# Interface edits in a minibinder against a Neisseriaceae SMI1 / KNR4 family protein

The target was an SMI1 / KNR4 family protein from Neisseriaceae.

Target sequence: MLDNLYPDVVLLAGGGQTPSCPVPPISPAPPPDYRALLRHPDDFEFSVNGCCVRIWNAAGCLGSVDNQHFGGFHAIKRHLPQALAMGDDGGGGLFLHMAGAAGKGLYYCRAADLDAAEAVKIADSLRGLLAEGQGRAQLAAL

Starting binder sequence: MEELIRRFEELLERADPDIRRAFRKLLRAMLSANSPDQRDEYHDAFRDVQDRFADSADRELLDAMFDLLIEMWKEVKRENR

Folding the sequences together gives this model.
């Protein structure tokens, strides 16, 4: 994935160290492409066609699951218990691994509007977004 | 909705003045959000308050207030259908 970023993707931060960290227990289970990034100690920050996409390290992901200490106060476990929050847009938007109206995949939802009906599927996976060019129209419409 | 607002106001009375002012403004923005532009304003304000108080020692109180705003927003959307 990181070796094959889509042309409009710029890696701004993260990935400077060999991915050797054990991935702690996380529930719901992270998808395989996110698990690969969770082996890195740092957050990843990407620009995807000019949009900020920050993908959290294990501490950030676990903090989001516990509804504490992730750049703000996110109530994911309370309002979207089947979703795994795994990143943000540098503002009030969240990237979520979940099964929504368009099937299983990577969704976007505003932190103030944690409602499955409002979640927009932007890609089939993180690989779909970062390596395969998915989600550009959806990100532009946000 | 009246019960959610009552619970929110109870939490506001426990909050430091800066937190109380920010969340009252946020509540007004939420209740006034009837157009797409007003909804965008509410979402921006919500994000700004999250950032402003990200490192506050009053994490439990802030979390409860954000949870109530999220529940109230669901109710606002339901009432406007």
């Amino acid at each position: 994935m990181l070796d094959n970023l889509y042309p409009d993707v710029v890696l701004l931060a993260g990935g400077g160290q060999t991915p050797s960290c054990p991935v702690p227990p996380i529930s719901p289970a992270p998808p395989p492409d996110y698990r690969a990034l969770l082996r890195h100690p740092d957050d990843f920050e990407f620009s995807v066609n000019g949009c900020c996409v920050r993908i959290w390290n294990a501490a950030g992901c676990l903090g989001s699951v516990d509804n504490q200490h992730f750049g703000g106060f996110h109530a994911i476990k309370r309002h979207l218990p089947q979703a795994l929050a795994m990143g943000d847009d540098g503002g009030g938007g969240l990237f979520l691994h979940m099964a929504g109206a368009a099937g299983k995949g990577l969704y976007y939802c505003r932190a103030a509007d944690l409602d499955a009906a409002e979640a927009v599927k932007i890609a089939d996976s993180l690989r779909g977004l970062l390596a395969e060019g998915q989600g550009r129209a959806q990100l532009a419409a946000l | 909705m009246e019960e959610l607002i009552r619970r929110f106001e109870e939490l506001l009375e426990r909050a430091d003045p800066d937190i109380r002012r920010a969340f009252r403004k946020l509540l007004r923005a939420m209740l006034s959000a009837n157009s797409p532009d007003q909804r965008d304003e509410y979402h921006d304000a919500f994000r700004d308050v999250q950032d402003r108080f990200a490192d506050s020692a009053d994490r439990e109180l802030l979390d409860a207030m954000f949870d109530l705003l999220i529940e109230m927003w669901k109710e606002v959307k339901r009432e406007n259908r």

All structures and binding effects described here were computed, and none was measured.

## Helix 3 and the target's A111–D113 loop

The F53I mutant performed about as well in silico as the starting design, which remained the reference. Neither side chain at this helix 3 position held a steady contact with the target. The binder shifted, trading contacts with target R110 and G91 for new ones with target L142.

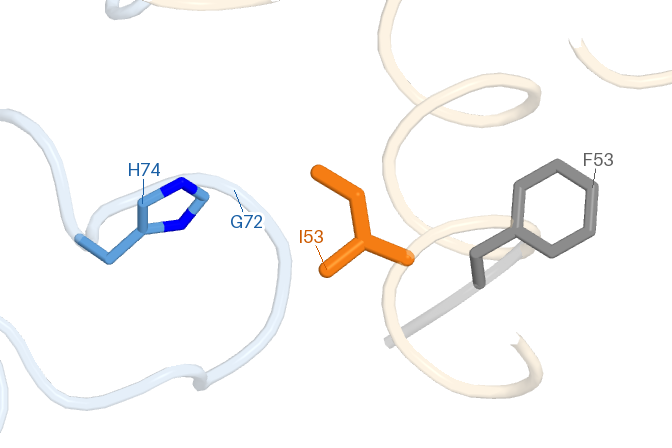
F53I near target G72 and H74, with the old side chain in gray, the new one in orange and target residues in blue. Dashes in these pictures mark polar contacts in a single prediction; a bond that most other predictions lack is treated as absent in the text.

F46L was predicted to weaken binding. Binder F46, on helix 3, had rested against target A111 and A112, whereas the leucine mutant could not be placed reliably. Leucine may have fitted this small nonpolar patch less well than the flat ring.

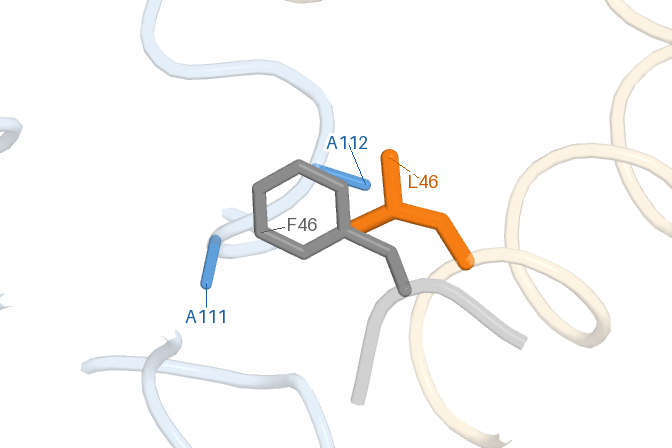
F46L with target A111 and A112.

F46R underperformed the reference in silico by a wide margin, and its binding mode was also uncertain. The two target alanines offer no charged side chain to pair with arginine, which plausibly made it costly to bury.

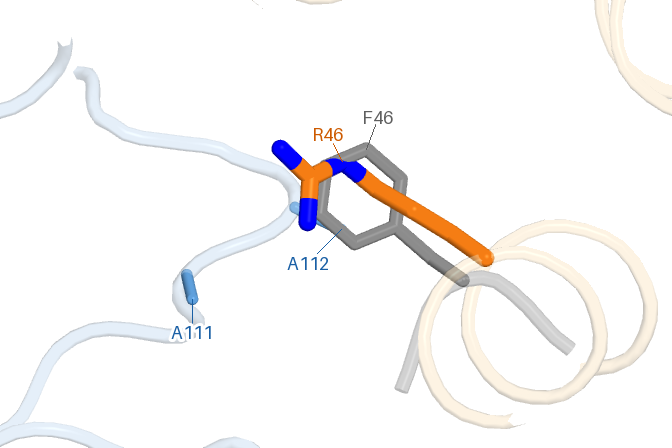
F46R with target A111 and A112.

The double mutant F46V/W73F outperformed the starting design in silico and became the reference. Binder V46 kept the contact with target A112 but not A111, while F73, on helix 4, lay against target D113 as the tryptophan had. The binder moved, bringing its F23 and Q50 against target F70, with Q50 also hydrogen-bonding to that residue's backbone. The smaller side chains may have allowed this new seating, but the mutant did not separate their effects.

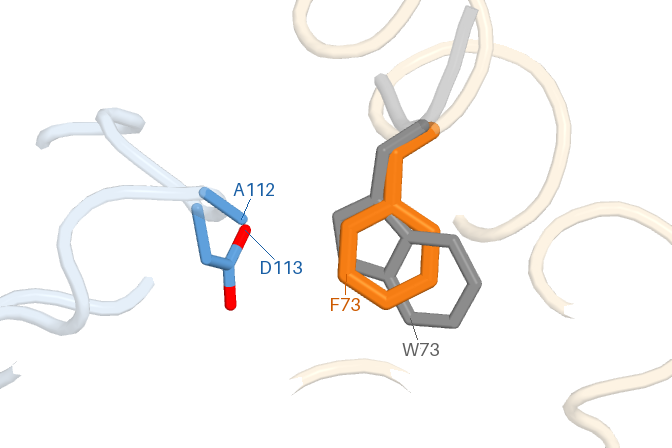
W73F with target A112 and D113.

## The edges of helix 3 and the middle of helix 4

D51Q was predicted to weaken binding. Binder D51, late in helix 3, had only grazed target H69, and glutamine found no lasting partner. The effect may have been indirect, since binder F23 lost its contact with target F70 and Q50 lost its hydrogen bond there.

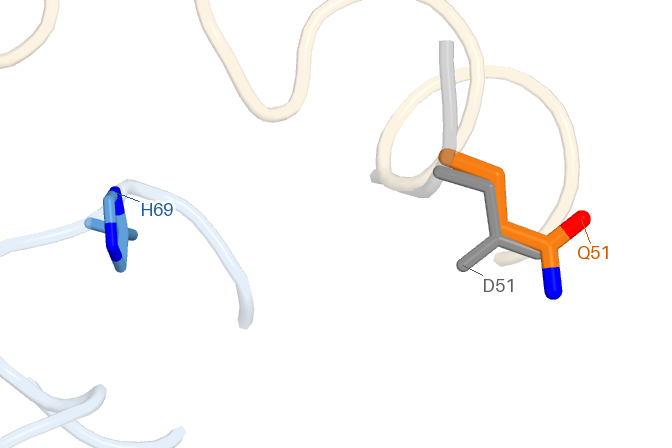
D51Q with target H69.

Y42V also underperformed in silico. The helix 3 tyrosine had brushed target A112, and valine made no stable contact. Elsewhere, binder R59 lost a salt bridge to target D66, and binder F66 left target F70 and A111. Like charges also drew together, binder R47 with target R54 and binder D55 with target D66, which probably added to the penalty.

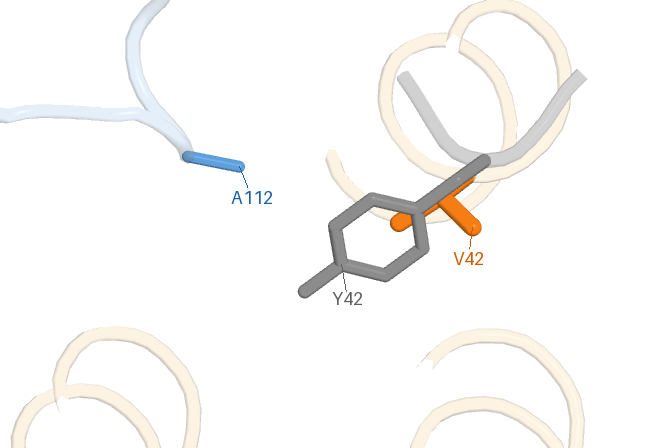
Y42V with target A112.

For D67Y/I70H, on helix 4, predicted binding was much weaker. Binder D67 had formed a salt bridge with target R78 and hydrogen bonds with H74 and H79, while binder I70 had nestled against target H79, A112 and L114. The mutant had no dependable modelled position on the target. Removing the negative charge or putting a polar ring on the nonpolar patch could each have been responsible.

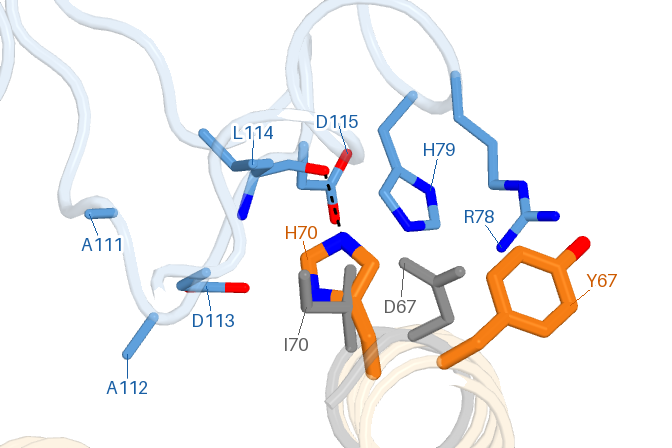
D67Y/I70H with target R78, H79 and the A111–D115 stretch.

Y42L fell far below the reference in silico. Like valine, leucine lacked even the tyrosine's slight touch on target A112. So small a change in contacts did not explain so large a drop.

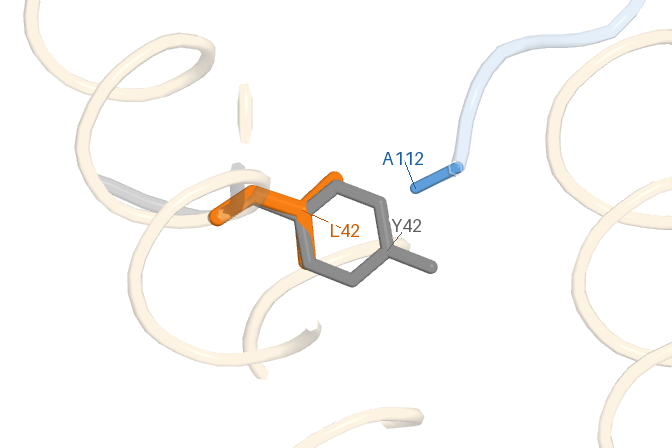
Y42L with target A112.

## Helix 3 at target R110 and the G90–G92 loop

H43K was predicted to strengthen binding and was carried into the reference. The helix 3 histidine had lain against target R110 and A112. Lysine retained these contacts and reached target D113 to form a salt bridge, a likely benefit of its length and positive charge. Binder D44 also replaced binder D40 as the salt-bridge partner of target R110.

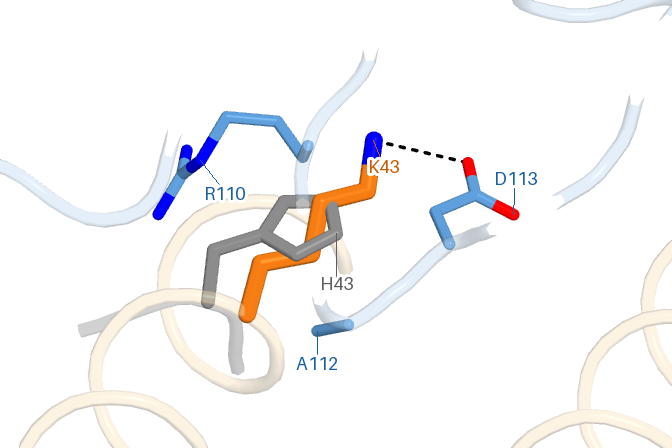
H43K with target R110, A112 and D113.

R47H outperformed that design in silico and became the reference in turn. One helical turn beyond binder K43, the arginine had covered target G91 and G92 and hydrogen-bonded to the backbone of G90. Histidine preserved these interactions and added a hydrogen bond to the G92 backbone. Glycines leave their backbone accessible, which appeared to suit a compact polar ring.

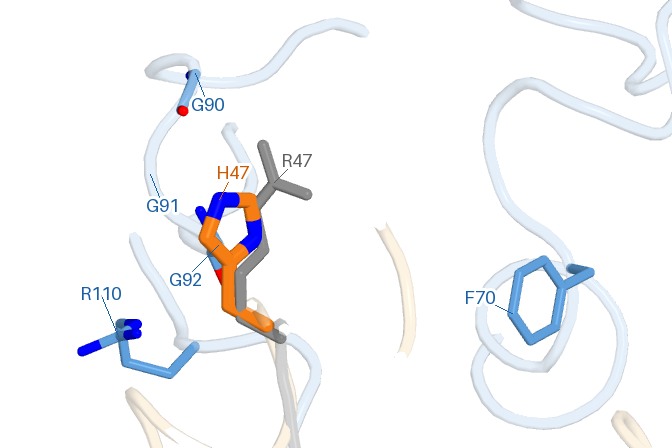
R47H with target G90, G91 and G92, along with F70 and R110.

## Helix 3, the following loop and helix 4

Retested on this reference, D51Q left predicted binding essentially unchanged and was not adopted. Neither aspartate nor glutamine now engaged the target. Binder H47 lost its hydrogen bond to target G90 and binder F66 lost contact with target G71, at no evident cost. The earlier penalty therefore seemed to depend on the surrounding design.

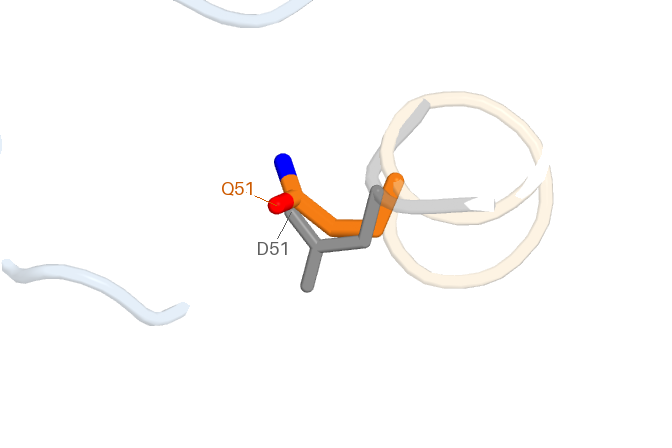
D51Q, with no target residue close enough to be drawn.

V46F/F66L underperformed in silico. The restored binder F46 touched target F70, G92 and A111, while L66 on helix 4 only skimmed target G72 and A75 in place of the phenylalanine's contact with G71. The binder shifted so that its L26 and M30 met target A112, and its K43 left target R110, A112 and D113. That displacement may have caused the decline, though this mutant alone could not assign it to either edit.

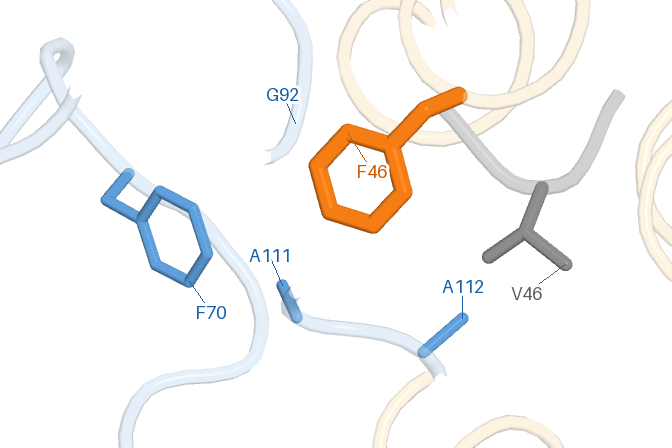
V46F with target F70, G92, A111 and A112.

With D55N, binding was predicted to weaken. Binder D55, in the loop between helices 3 and 4, had hydrogen-bonded to target N67, but the neutral asparagine held no such contact. A similar shift appeared, again drawing in binder L26 and M30 and detaching K43. This suggested that the aspartate helped hold the binder in position.

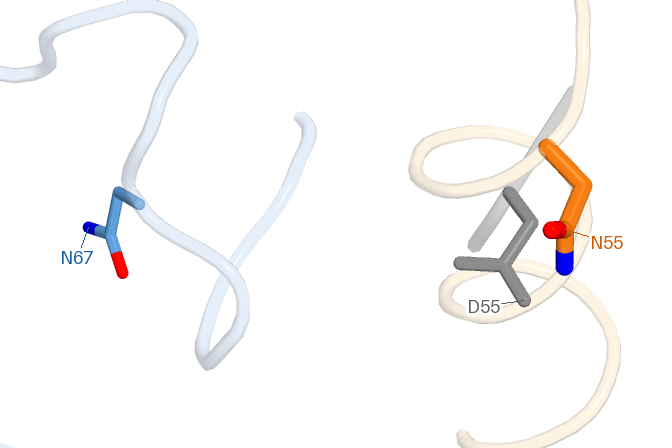
D55N with target N67.

The combination V46F/D55N likewise underperformed in silico. Binder F46 met target F70, G92 and A111, but the hydrogen bond to target N67 was absent, and binder M30 took over from K43 at target R110, A112 and D113. D55N alone had produced a similar result, so it was probably sufficient to explain this one.

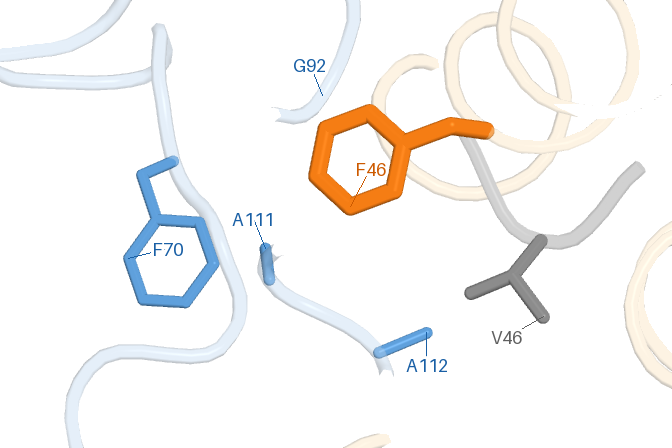
V46F with target F70, G92, A111 and A112.

On its own, V46F was neutral in silico, and the reference kept valine. Phenylalanine covered target A111 as well as A112, while binder F66 lost contact with target G71. Position 46 thus accepted either residue here, pointing to F66L and D55N as the likelier liabilities in the two preceding double mutants. It also hinted that W73F drove the earlier gain, although that edit was never tested alone.

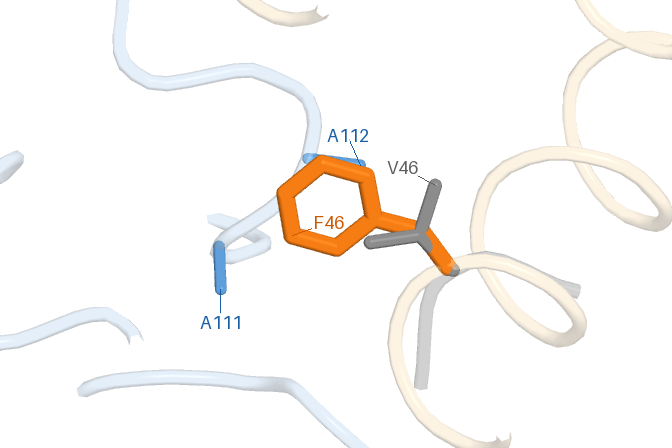
V46F with target A111 and A112.

A54Y/K74V was predicted to weaken binding sharply. In the binder's loop, A54 had lightly touched target N67, and tyrosine made only glancing contact with target Q68 and F70. On helix 4, binder K74 had hydrogen-bonded to target H79 and lain against D115, whereas the short, nonpolar valine held neither. Losing the lysine was a plausible cause, but a cost from the bulky tyrosine could not be excluded.

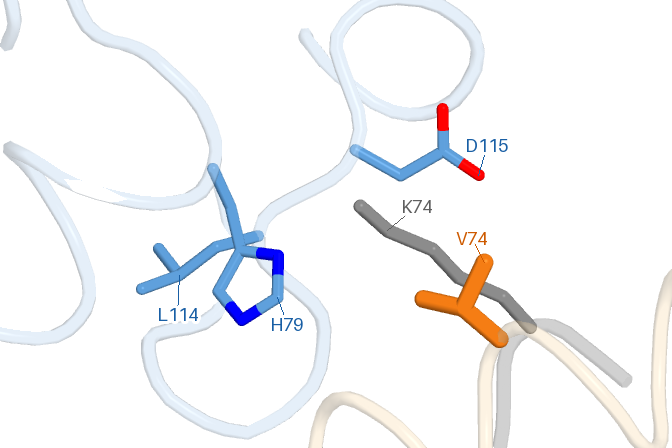
K74V with target H79, L114 and D115.

E71S made little difference in silico and was not retained. Binder E71, on helix 4, had rested against target H79, which the shorter serine scarcely reached. That contact appeared to be dispensable.

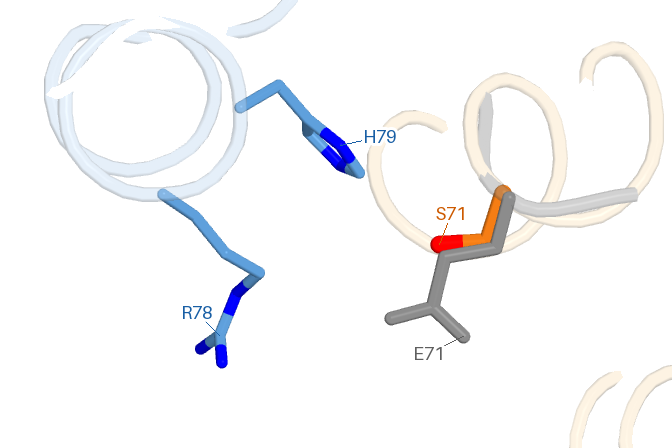
E71S with target R78 and H79.

## What the predictions favor at this target

The best design carried H43K/F46V/R47H/W73F. It far outperformed the starting design in silico, and its interface was predicted with confidence.

Final binder sequence: MEELIRRFEELLERADPDIRRAFRKLLRAMLSANSPDQRDEYKDAVHDVQDRFADSADRELLDAMFDLLIEMFKEVKRENR

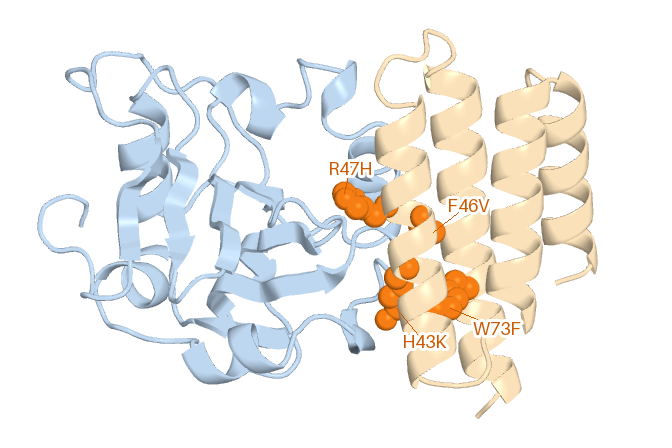
The final complex, with the target in pale blue, the binder in pale orange and side chains that differ from the start as orange spheres.

On binder helix 3, the predictions favored lysine at 43 to pair with target D113 and histidine at 47 to hydrogen-bond with the G90–G92 backbone. Position 46 suited valine or phenylalanine against target A112. Binder D44 paired with target R110, and Q50 lay against target F70. In the following loop, aspartate was preferred at 55 for its hydrogen bond to target N67.

On helix 4, the favored design placed an acid at 67 opposite target R78, a nonpolar isoleucine at 70 against target H79 and L114, and phenylalanines at 66 and 73 against target G71 and D113. Binder K74 reached target H79 and D115, and K77 bridged the acidic D113, D115 and E118. Support for these helix 4 residues came only from double mutants or modelled contacts, while position 71 tolerated a smaller side chain.

The predictions argued against leucine or arginine at binder position 46, valine or leucine in place of Y42, and a neutral asparagine at 55. They also disfavored D67Y/I70H, A54Y/K74V and changes that pulled binder K43 away from the target.